# Fitting a minibinder to a Campylobacterales nucleotidyltransferase

The site on this Campylobacterales nucleotidyltransferase posed a mixed chemical problem. Its helices presented a tryptophan and several isoleucines, while a nearby strand and loop offered serines and aspartates. A binder had to cover the greasy surface without leaving buried polar groups short of hydrogen bonds.

Target sequence: MNNQILEKLKQLKPRIKNEGFELIGVFGSFARNEEKPTSDIDILYQIKDTKEYLKKYSGWNSITHIIEIKELLKKELNRNIDFVDKSSLDSIASKYIKKDLIYV

Starting minibinder, 81 residues: QNTLLELLADAVDDDDGPGFPPEVREYVREAVALGDPAHAHSLGDALLRVAAYVQREGGPGRSEEQDRAIRERFRQIFRNQ

The two are predicted to dock like this:
Amino acid sequence: MNNQILEKLKQLKPRIKNEGFELIGVFGSFARNEEKPTSDIDILYQIKDTKEYLKKYSGWNSITHIIEIKELLKKELNRNIDFVDKSSLDSIASKYIKKDLIYV
Amino acid sequence: QNTLLELLADAVDDDDGPGFPPEVREYVREAVALGDPAHAHSLGDALLRVAAYVQREGGPGRSEEQDRAIRERFRQIFRNQ
């Protein structure tokens, strides 16, 4: 497991929470210790209160704000990020992600 | 509740946004009404890809050519949904 990435995510978690995003964990190849040098980091997140989020980041800005956080994570972790919203997962995808999930 | 569908619904109606092609706007509205989580994930991903493109290619002072390219990118990405 890449403990350096996990520790960086834990350090970033309060800052990203202040932006409206709860980082939940890492899944996929990084969680399974199967990552290659070019592997994306699969990160699960949620927006706990969508109505409060939309009061601050409304319309198109709600979407570009997600991109900004994804780019922040890419820069800090020096890898491409697959930034996955928990609420959009169906039960099958959720089950597979839970098997591998390493909590942040 | 599906967070990305709620964000999409708010974004598609934003007059200050990048200008959704009408057929994409209606498609998004239909998907929001259905509320299918698997469909929401693929739509959210498609929209994030378009948003990244818009942010990279568009900005204050976009030309008509850039606006046309953005609308075509919307159509291309959402056609494959």

All structures and outcomes here were predicted by a model, and none was measured experimentally. A script chose the edits, and each variant was compared with the baseline, the best design up to that point. Edited residues always belong to the binder.

## 1. L4P+A40F+L48Y

Binder L48 rested against target I66 and I67. L4 grazed target I66, D85, S87 and S88, and A40 just reached S88. The calculation strongly disfavored the variant and could not place it reliably. Proline lacks a backbone NH and may have disturbed the first helix, but the two new rings could also have contributed.

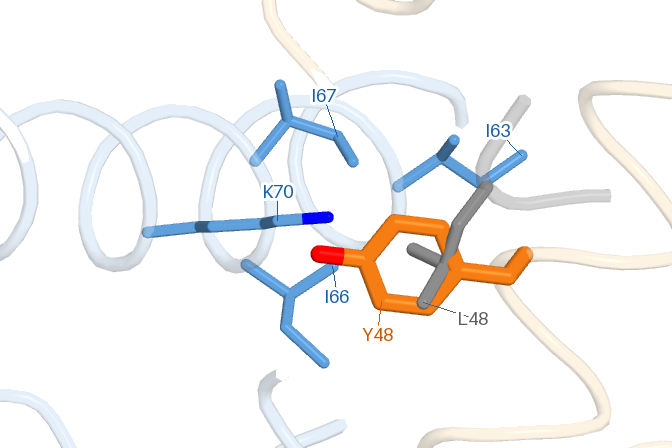
L48Y near target I63, I66, I67 and K70, with the old side chain in gray, the new one in orange and target residues in blue. Here and below, any dashes link polar atoms that lie close in one sampled model; the text follows the consensus of the predictions, so the two can differ.

## 2. N2S+R71A

Binder N2 hydrogen-bonded to the backbone of target S87 and lay against S88, while R71 had no lasting contact. The pair brought a predicted gain and became the baseline.

S2 now hydrogen-bonded to target S88. Elsewhere, binder Q55 gained hydrogen bonds to target W60 and T64, and binder E6 left target T50. The shorter serine may have suited the polar loop, although its effect was not separated from that of R71A.

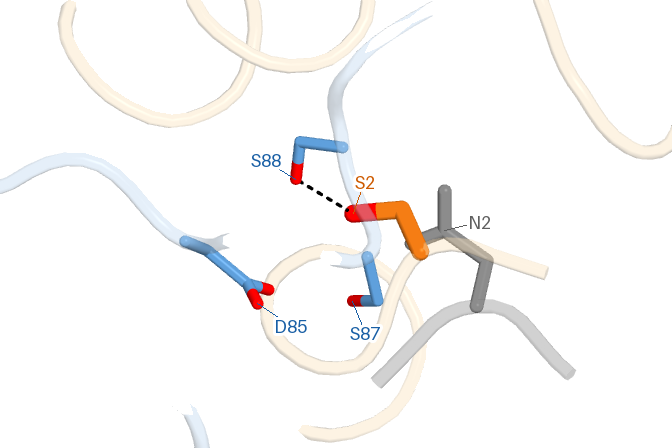
N2S beside target D85, S87 and S88.

## 3. A40F+G44A+L48Y

In the binder's third helix, A40 touched target S88, G44 had no steady partner, and L48 met target I63 and I66. The result was a much poorer predicted binder.

F40 reached target I63 and I66, A44 brushed I63 and I67, and Y48 covered W60, T64 and I67. However, binder L4 lost its backbone hydrogen bond to target D85, and binder H41 came off target V84. The added bulk may have shifted the binder at the polar edge.

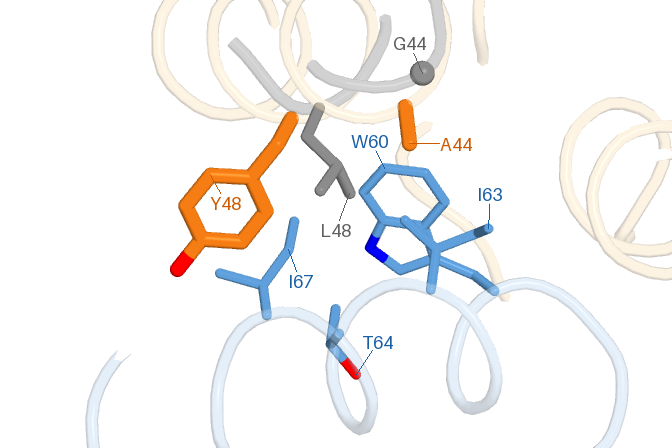
L48Y+G44A with target W60, I63, T64 and I67, the old binder overlaid on the new pose.

## 4. P37V+L47Y

Neither P37 nor L47, both in the binder's third helix, touched the target consistently. Replacing them produced a large predicted loss.

V37 skimmed target S87 and S88, and Y47 settled on target I63. Binder L8 lost its own contact with I63, while binder V54 and Q55 lost contacts with target W60. In this setting, the tyrosine may have displaced existing packing.

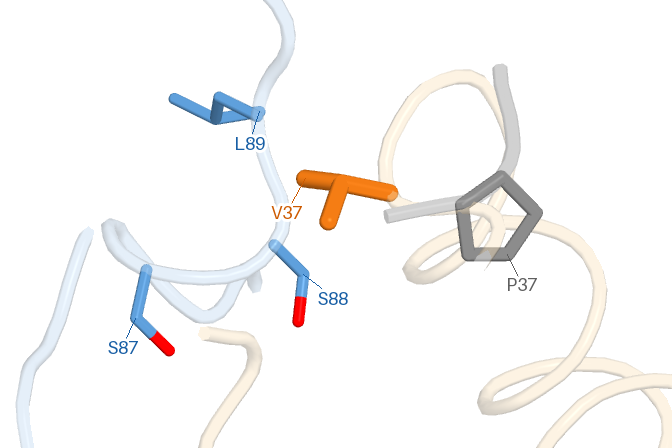
P37V near target S87, S88 and L89.

## 5. L8N+A11S

From the binder's first helix, L8 contacted target I63, and A11 contacted W60 and I63. By the model, this variant was far less likely to bind, and no dependable pose emerged. Both edits put polar groups against a hydrophobic patch, where they would probably shed water without finding replacement hydrogen bonds.

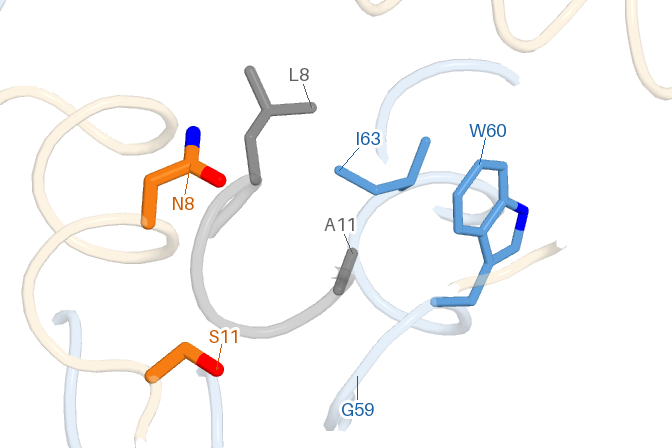
L8N+A11S overlaid on the earlier pose, with target G59, W60 and I63.

## 6. P37V+A38R+L48Y

Binder P37 and A38 lacked steady contacts, and L48 lay on target I63 and I66. The calculation favored this combination, and all three edits were carried forward.

V37 met target S88 and D90, R38 formed a salt bridge with D90, and Y48 spread across target W60 and I67. Binder L47 also reached W60, though binder T3 lost a hydrogen bond to target S87. Better coverage of both the acidic loop and the hydrophobic helix plausibly helped. P37V and L48Y had each appeared in losing variants, so the accompanying edits mattered.

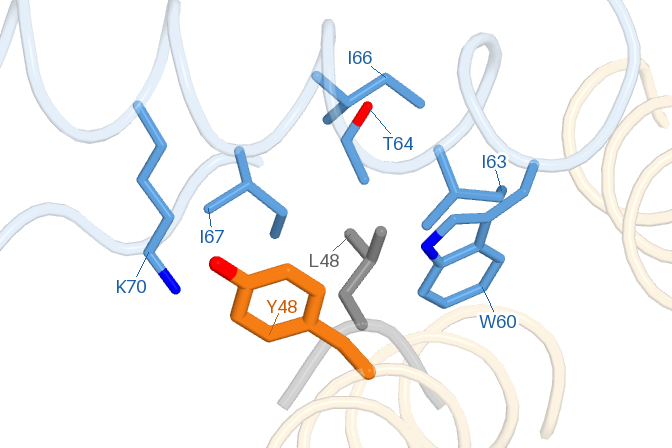
L48Y among target W60, I63, T64, I66, I67 and K70.

## 7. T3H+A11T+H41L

Binder T3 touched target I47 and hydrogen-bonded to T50 and S87. A11 sat against target W60, while H41 touched target V84 and bonded to the F83 backbone. The predicted loss was large, with no reliable placement. Removing the threonine hydroxyl and the imidazole at 41 may have cost hydrogen bonds, and a branched residue at 11 may have crowded the tryptophan.

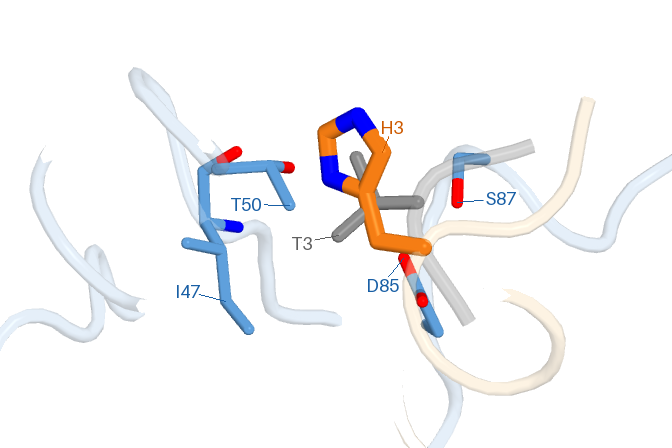
T3H beside target I47, T50, D85 and S87.

## 8. P18I+L47I

Binder P18, in a loop, and L47 both leaned on target W60. The variant was strongly disfavored, and the model settled on no pose. Both replacements were hydrophobic, so shape was the likelier problem: proline restrains a loop, and isoleucine branches closer to the backbone than leucine does.

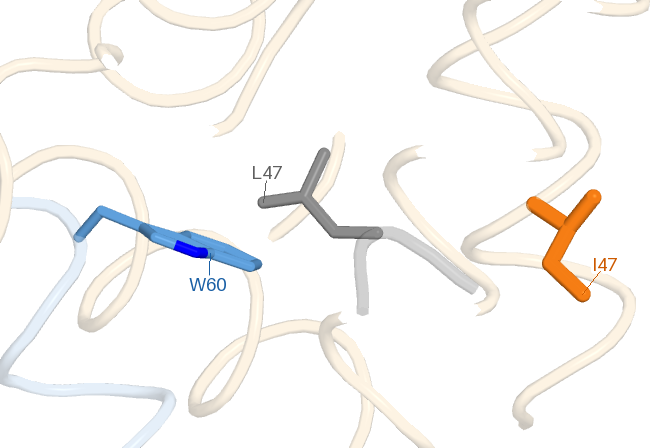
L47I overlaid on the earlier pose, with target W60.

## 9. L4Q+L8V+L47I

The backbone of binder L4 bonded to target D85, while L8 and L47 touched target I63 and W60, respectively. These edits gave a far poorer predicted binder with no trustworthy pose. Glutamine added polarity, valine shortened the reach and isoleucine moved a branch, any of which might have loosened the fit.

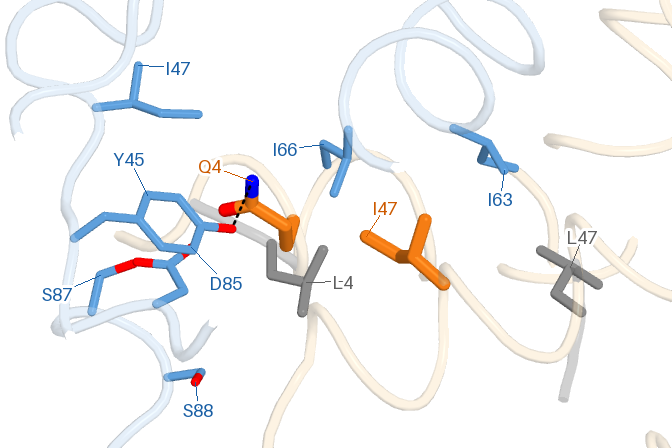
L4Q+L47I with target Y45, I47, I63, I66, D85, S87 and S88.

## 10. S2D+R38F

Binder S2 hydrogen-bonded to target S88, and R38 paired with target D90. A large predicted loss followed, leaving the binding geometry unresolved. Together the edits made the binder more negative near target D85 and D90, so charge repulsion was a reasonable suspect.

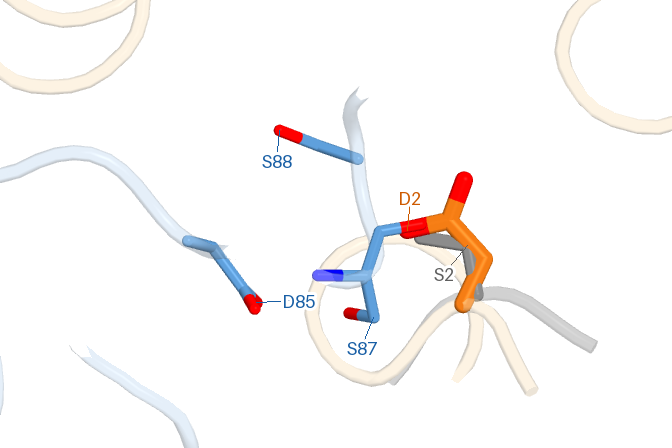
S2D near target D85, S87 and S88.

## 11. G44A+L47Y

Binder G44 had no persistent contact, and L47 lay against target W60. The model judged this variant more likely to bind, making it the new baseline.

Y47 stayed on W60, and A44 lightly touched target I63. Binder L7 gained a backbone hydrogen bond to target S62, although binder R38 lost its salt bridge and A11 its packing on target W60. Alanine may have steadied the helix. Unlike in variant 4, Y47 had A44 and Y48 as binder neighbors, which perhaps helped it fit.

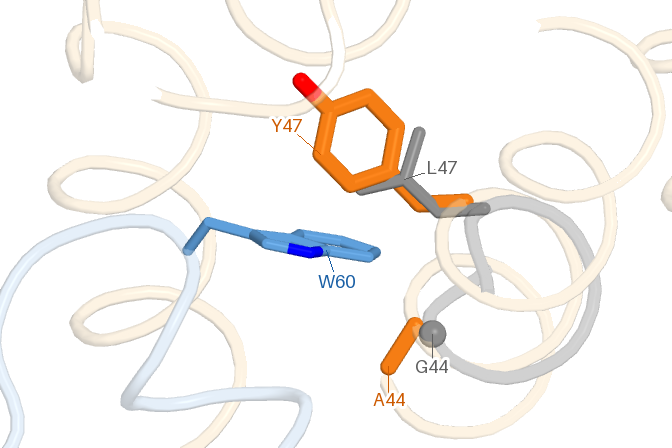
L47Y+G44A with target W60.

## 12. E6L+D16E+G61K

Binder E6 rested on target T50, whereas loop residues D16 and G61 had no steady partners. The calculation heavily disfavored the variant. The binder adopted a different pose, in which L6 had no lasting contact and K61 only grazed target W60. The altered surface charge might have encouraged the move, but no single edit could be blamed.

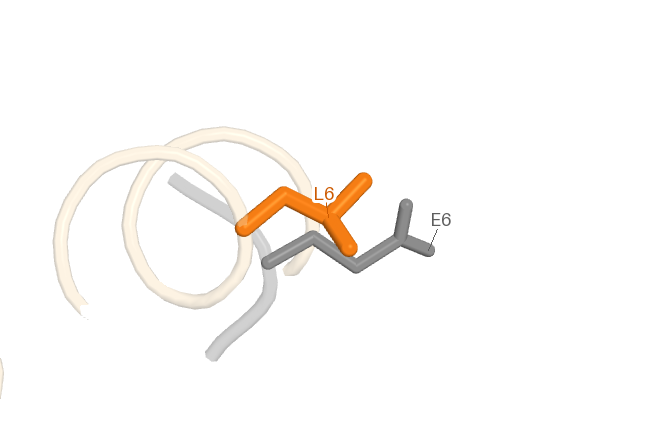
E6L with the old binder overlaid on the new pose and no target residue near enough to draw.

## 13. L4P+D14S+D16E

Binder L4 touched target D85 and S88 and bonded to D85 through its backbone. D14 met target G59 and bonded to the W60 backbone, while D16 had no regular contact. Binding became far less likely by the model, which found no convincing pose. Hydrogen bonds at both ends of the first helix may have been disrupted.

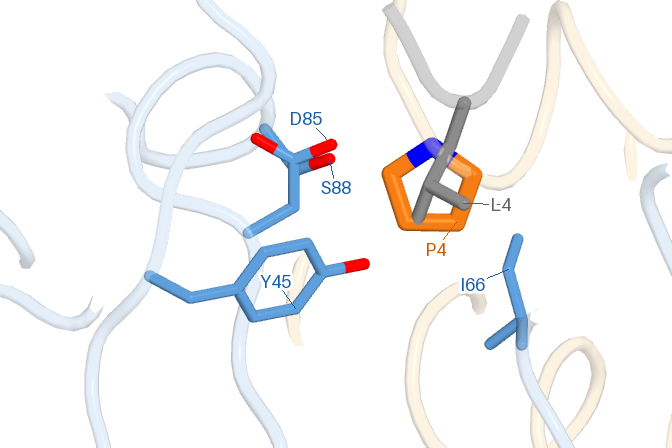
L4P near target Y45, I66, D85 and S88.

## 14. L4P+P18R+A40F

Binder L4 engaged target D85 and S88, P18 lay on target W60, and A40 brushed target S88. The outcome was a large predicted loss without a reliable pose. Besides the possible cost of proline at 4, arginine may have unsettled the loop beside the tryptophan, and phenylalanine may have been too bulky.

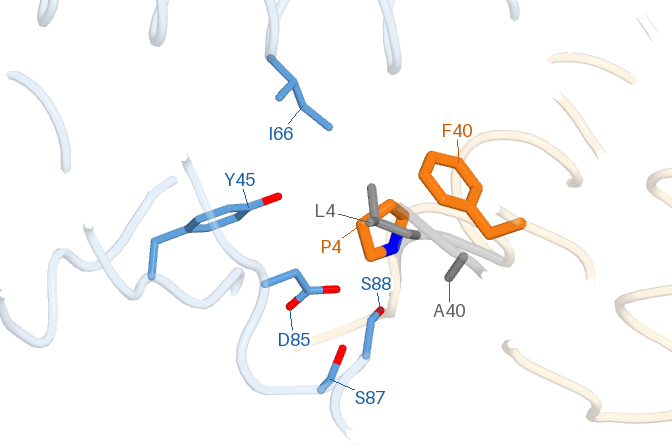
L4P+A40F overlaid on the earlier pose, with target Y45, I66, D85, S87 and S88.

## 15. S2N+H39L+Y48H

Binder S2 bonded to target S88, H39 had no steady contact, and Y48 spanned target W60, I63, T64 and I67. This was a much poorer predicted binder.

N2 returned to the backbone of target S87, but neither L39 nor H48 held a contact. Binder T3, L4 and L7 each lost a hydrogen bond. The smaller, more polar histidine probably could not replace tyrosine across the hydrophobic patch.

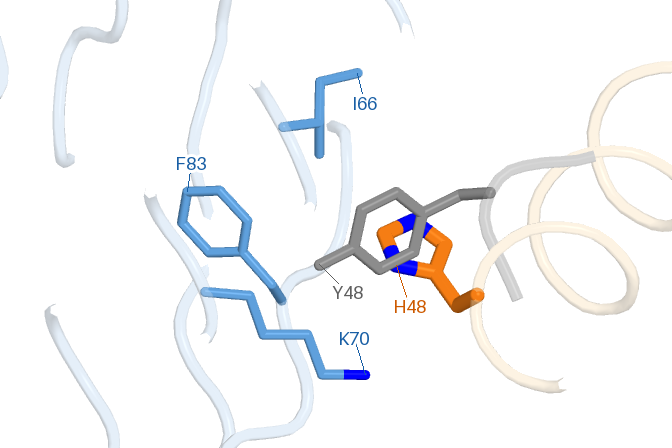
Y48H with target I66, K70 and F83, the old binder overlaid on the new pose.

## 16. A11L+Y47W

Binder A11 sat just within reach of target G59, W60, S62 and I63, and Y47 contacted W60. Enlarging both was strongly disfavored by the calculation, and no clear pose remained. The space around the target tryptophan may have been too tight for either replacement or for the two together.

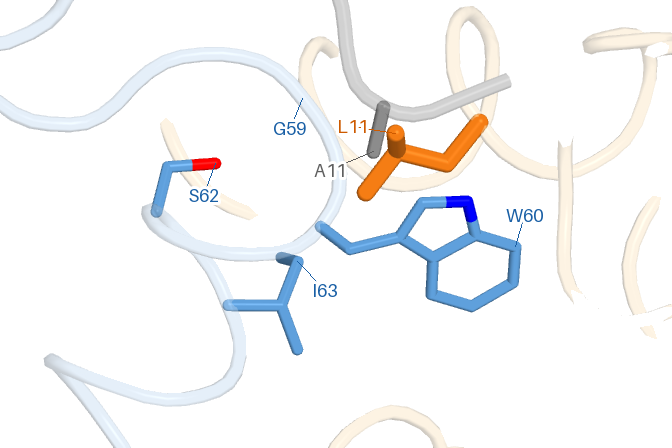
A11L beside target G59, W60, S62 and I63.

## 17. D16E+V28L

Neither binder D16 nor V28, in the second helix, had a stable target contact. The variant showed a large predicted loss. The new residues also stayed off the target, so the contacts did not explain the result.

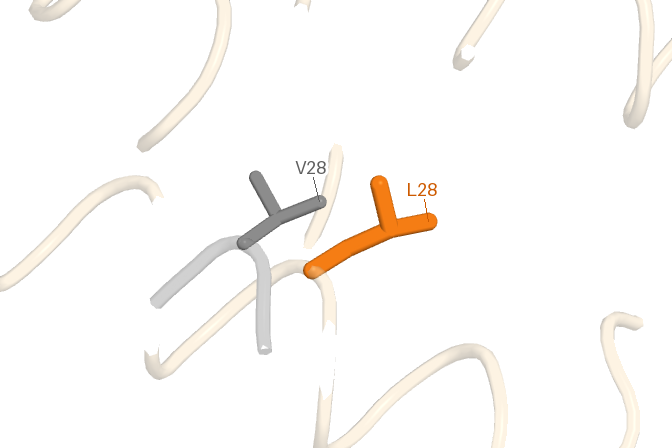
V28L, with no target residue close enough to show.

## 18. V24I+R79A

Binder V24 and R79, in the second and fourth helices, made no sustained contact with the target. The model rated the variant far less likely to bind.

Neither replacement engaged the target, yet the interface shifted. Binder Y48 left target W60, and binder L7 lost its bond to target S62, while other contacts formed, including binder Y47 with target I63. A change in the binder's internal packing could have been responsible.

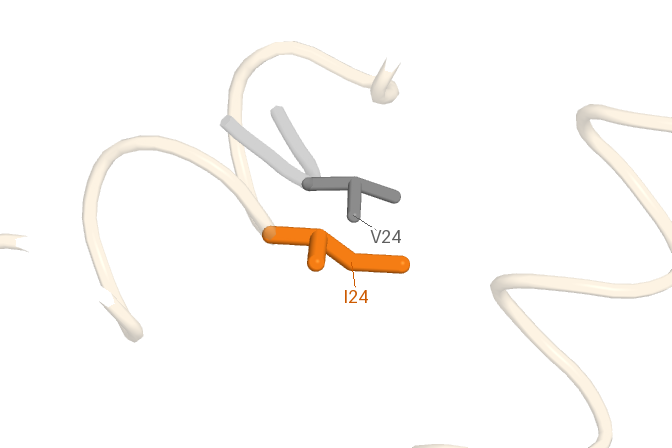
V24I, with no target residue within drawing distance.

## 19. L4P+D16E

Binder L4 lay against target D85 and S88, with its backbone bonded to D85, and D16 had no steady partner. The pair was strongly disfavored and could not be placed with confidence. Every variant containing L4P lost its pose, consistent with a need for that backbone NH. Still, L4P was never tested alone, and D16E also appeared only in losing variants.

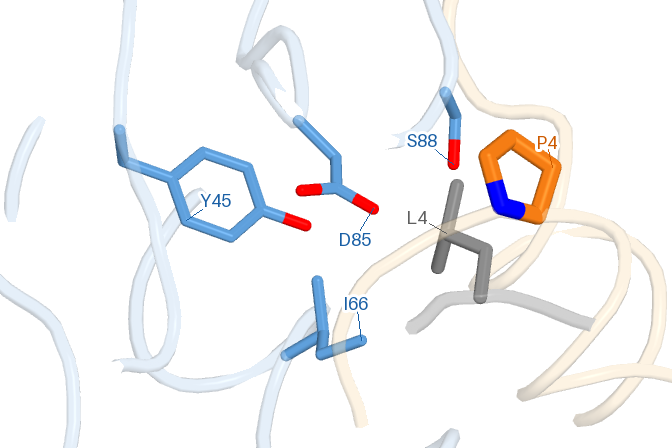
L4P overlaid on the earlier pose, with target Y45, I66, D85 and S88.

## What the predictions favored

The best design was variant 11, carrying N2S+P37V+A38R+G44A+L47Y+L48Y+R71A. It was a far better predicted binder than the start, with a confidently modelled interface.

Final sequence: QSTLLELLADAVDDDDGPGFPPEVREYVREAVALGDVRHAHSLADAYYRVAAYVQREGGPGRSEEQDRAIAERFRQIFRNQ

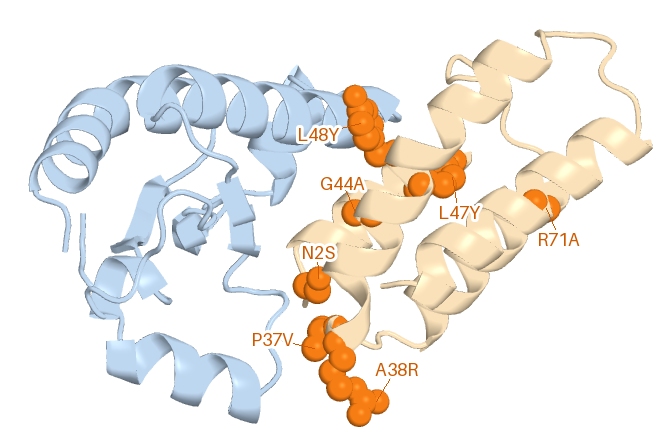
The final complex, with the target in pale blue, the binder in pale orange and side chains that differ from the start as orange spheres.

The predictions favored a close hydrophobic fit around target W60, supplied by binder P18, F20, Y47, Y48 and A51. Y48 extended over target I63, T64 and I67, while binder L7 covered target Y53 and L54, and binder L8 met I63. The tyrosines were favored only in certain combinations, and the best design had small alanines at 11, 40 and 44.

Around that core, the model preferred polar partners. Binder S2 and T3 offered small hydroxyl groups to target S88 and T50, the L4 backbone and H41 bonded to target D85, and binder D10 and D14 bonded to the backbone of target G59 and W60. Binder V37 and R38 covered the target loop from S88 to D90, although the salt bridge did not persist.

Changes to avoid, by these predictions, included proline at binder position 4, polar or shorter residues at 8, anything larger than alanine at 11, phenylalanine at 40, isoleucine or tryptophan at 47, histidine at 48, replacement of P18, and added negative charge near the target's aspartates. Each warning was inferred from combined edits, and even edits away from the interface came with large predicted losses.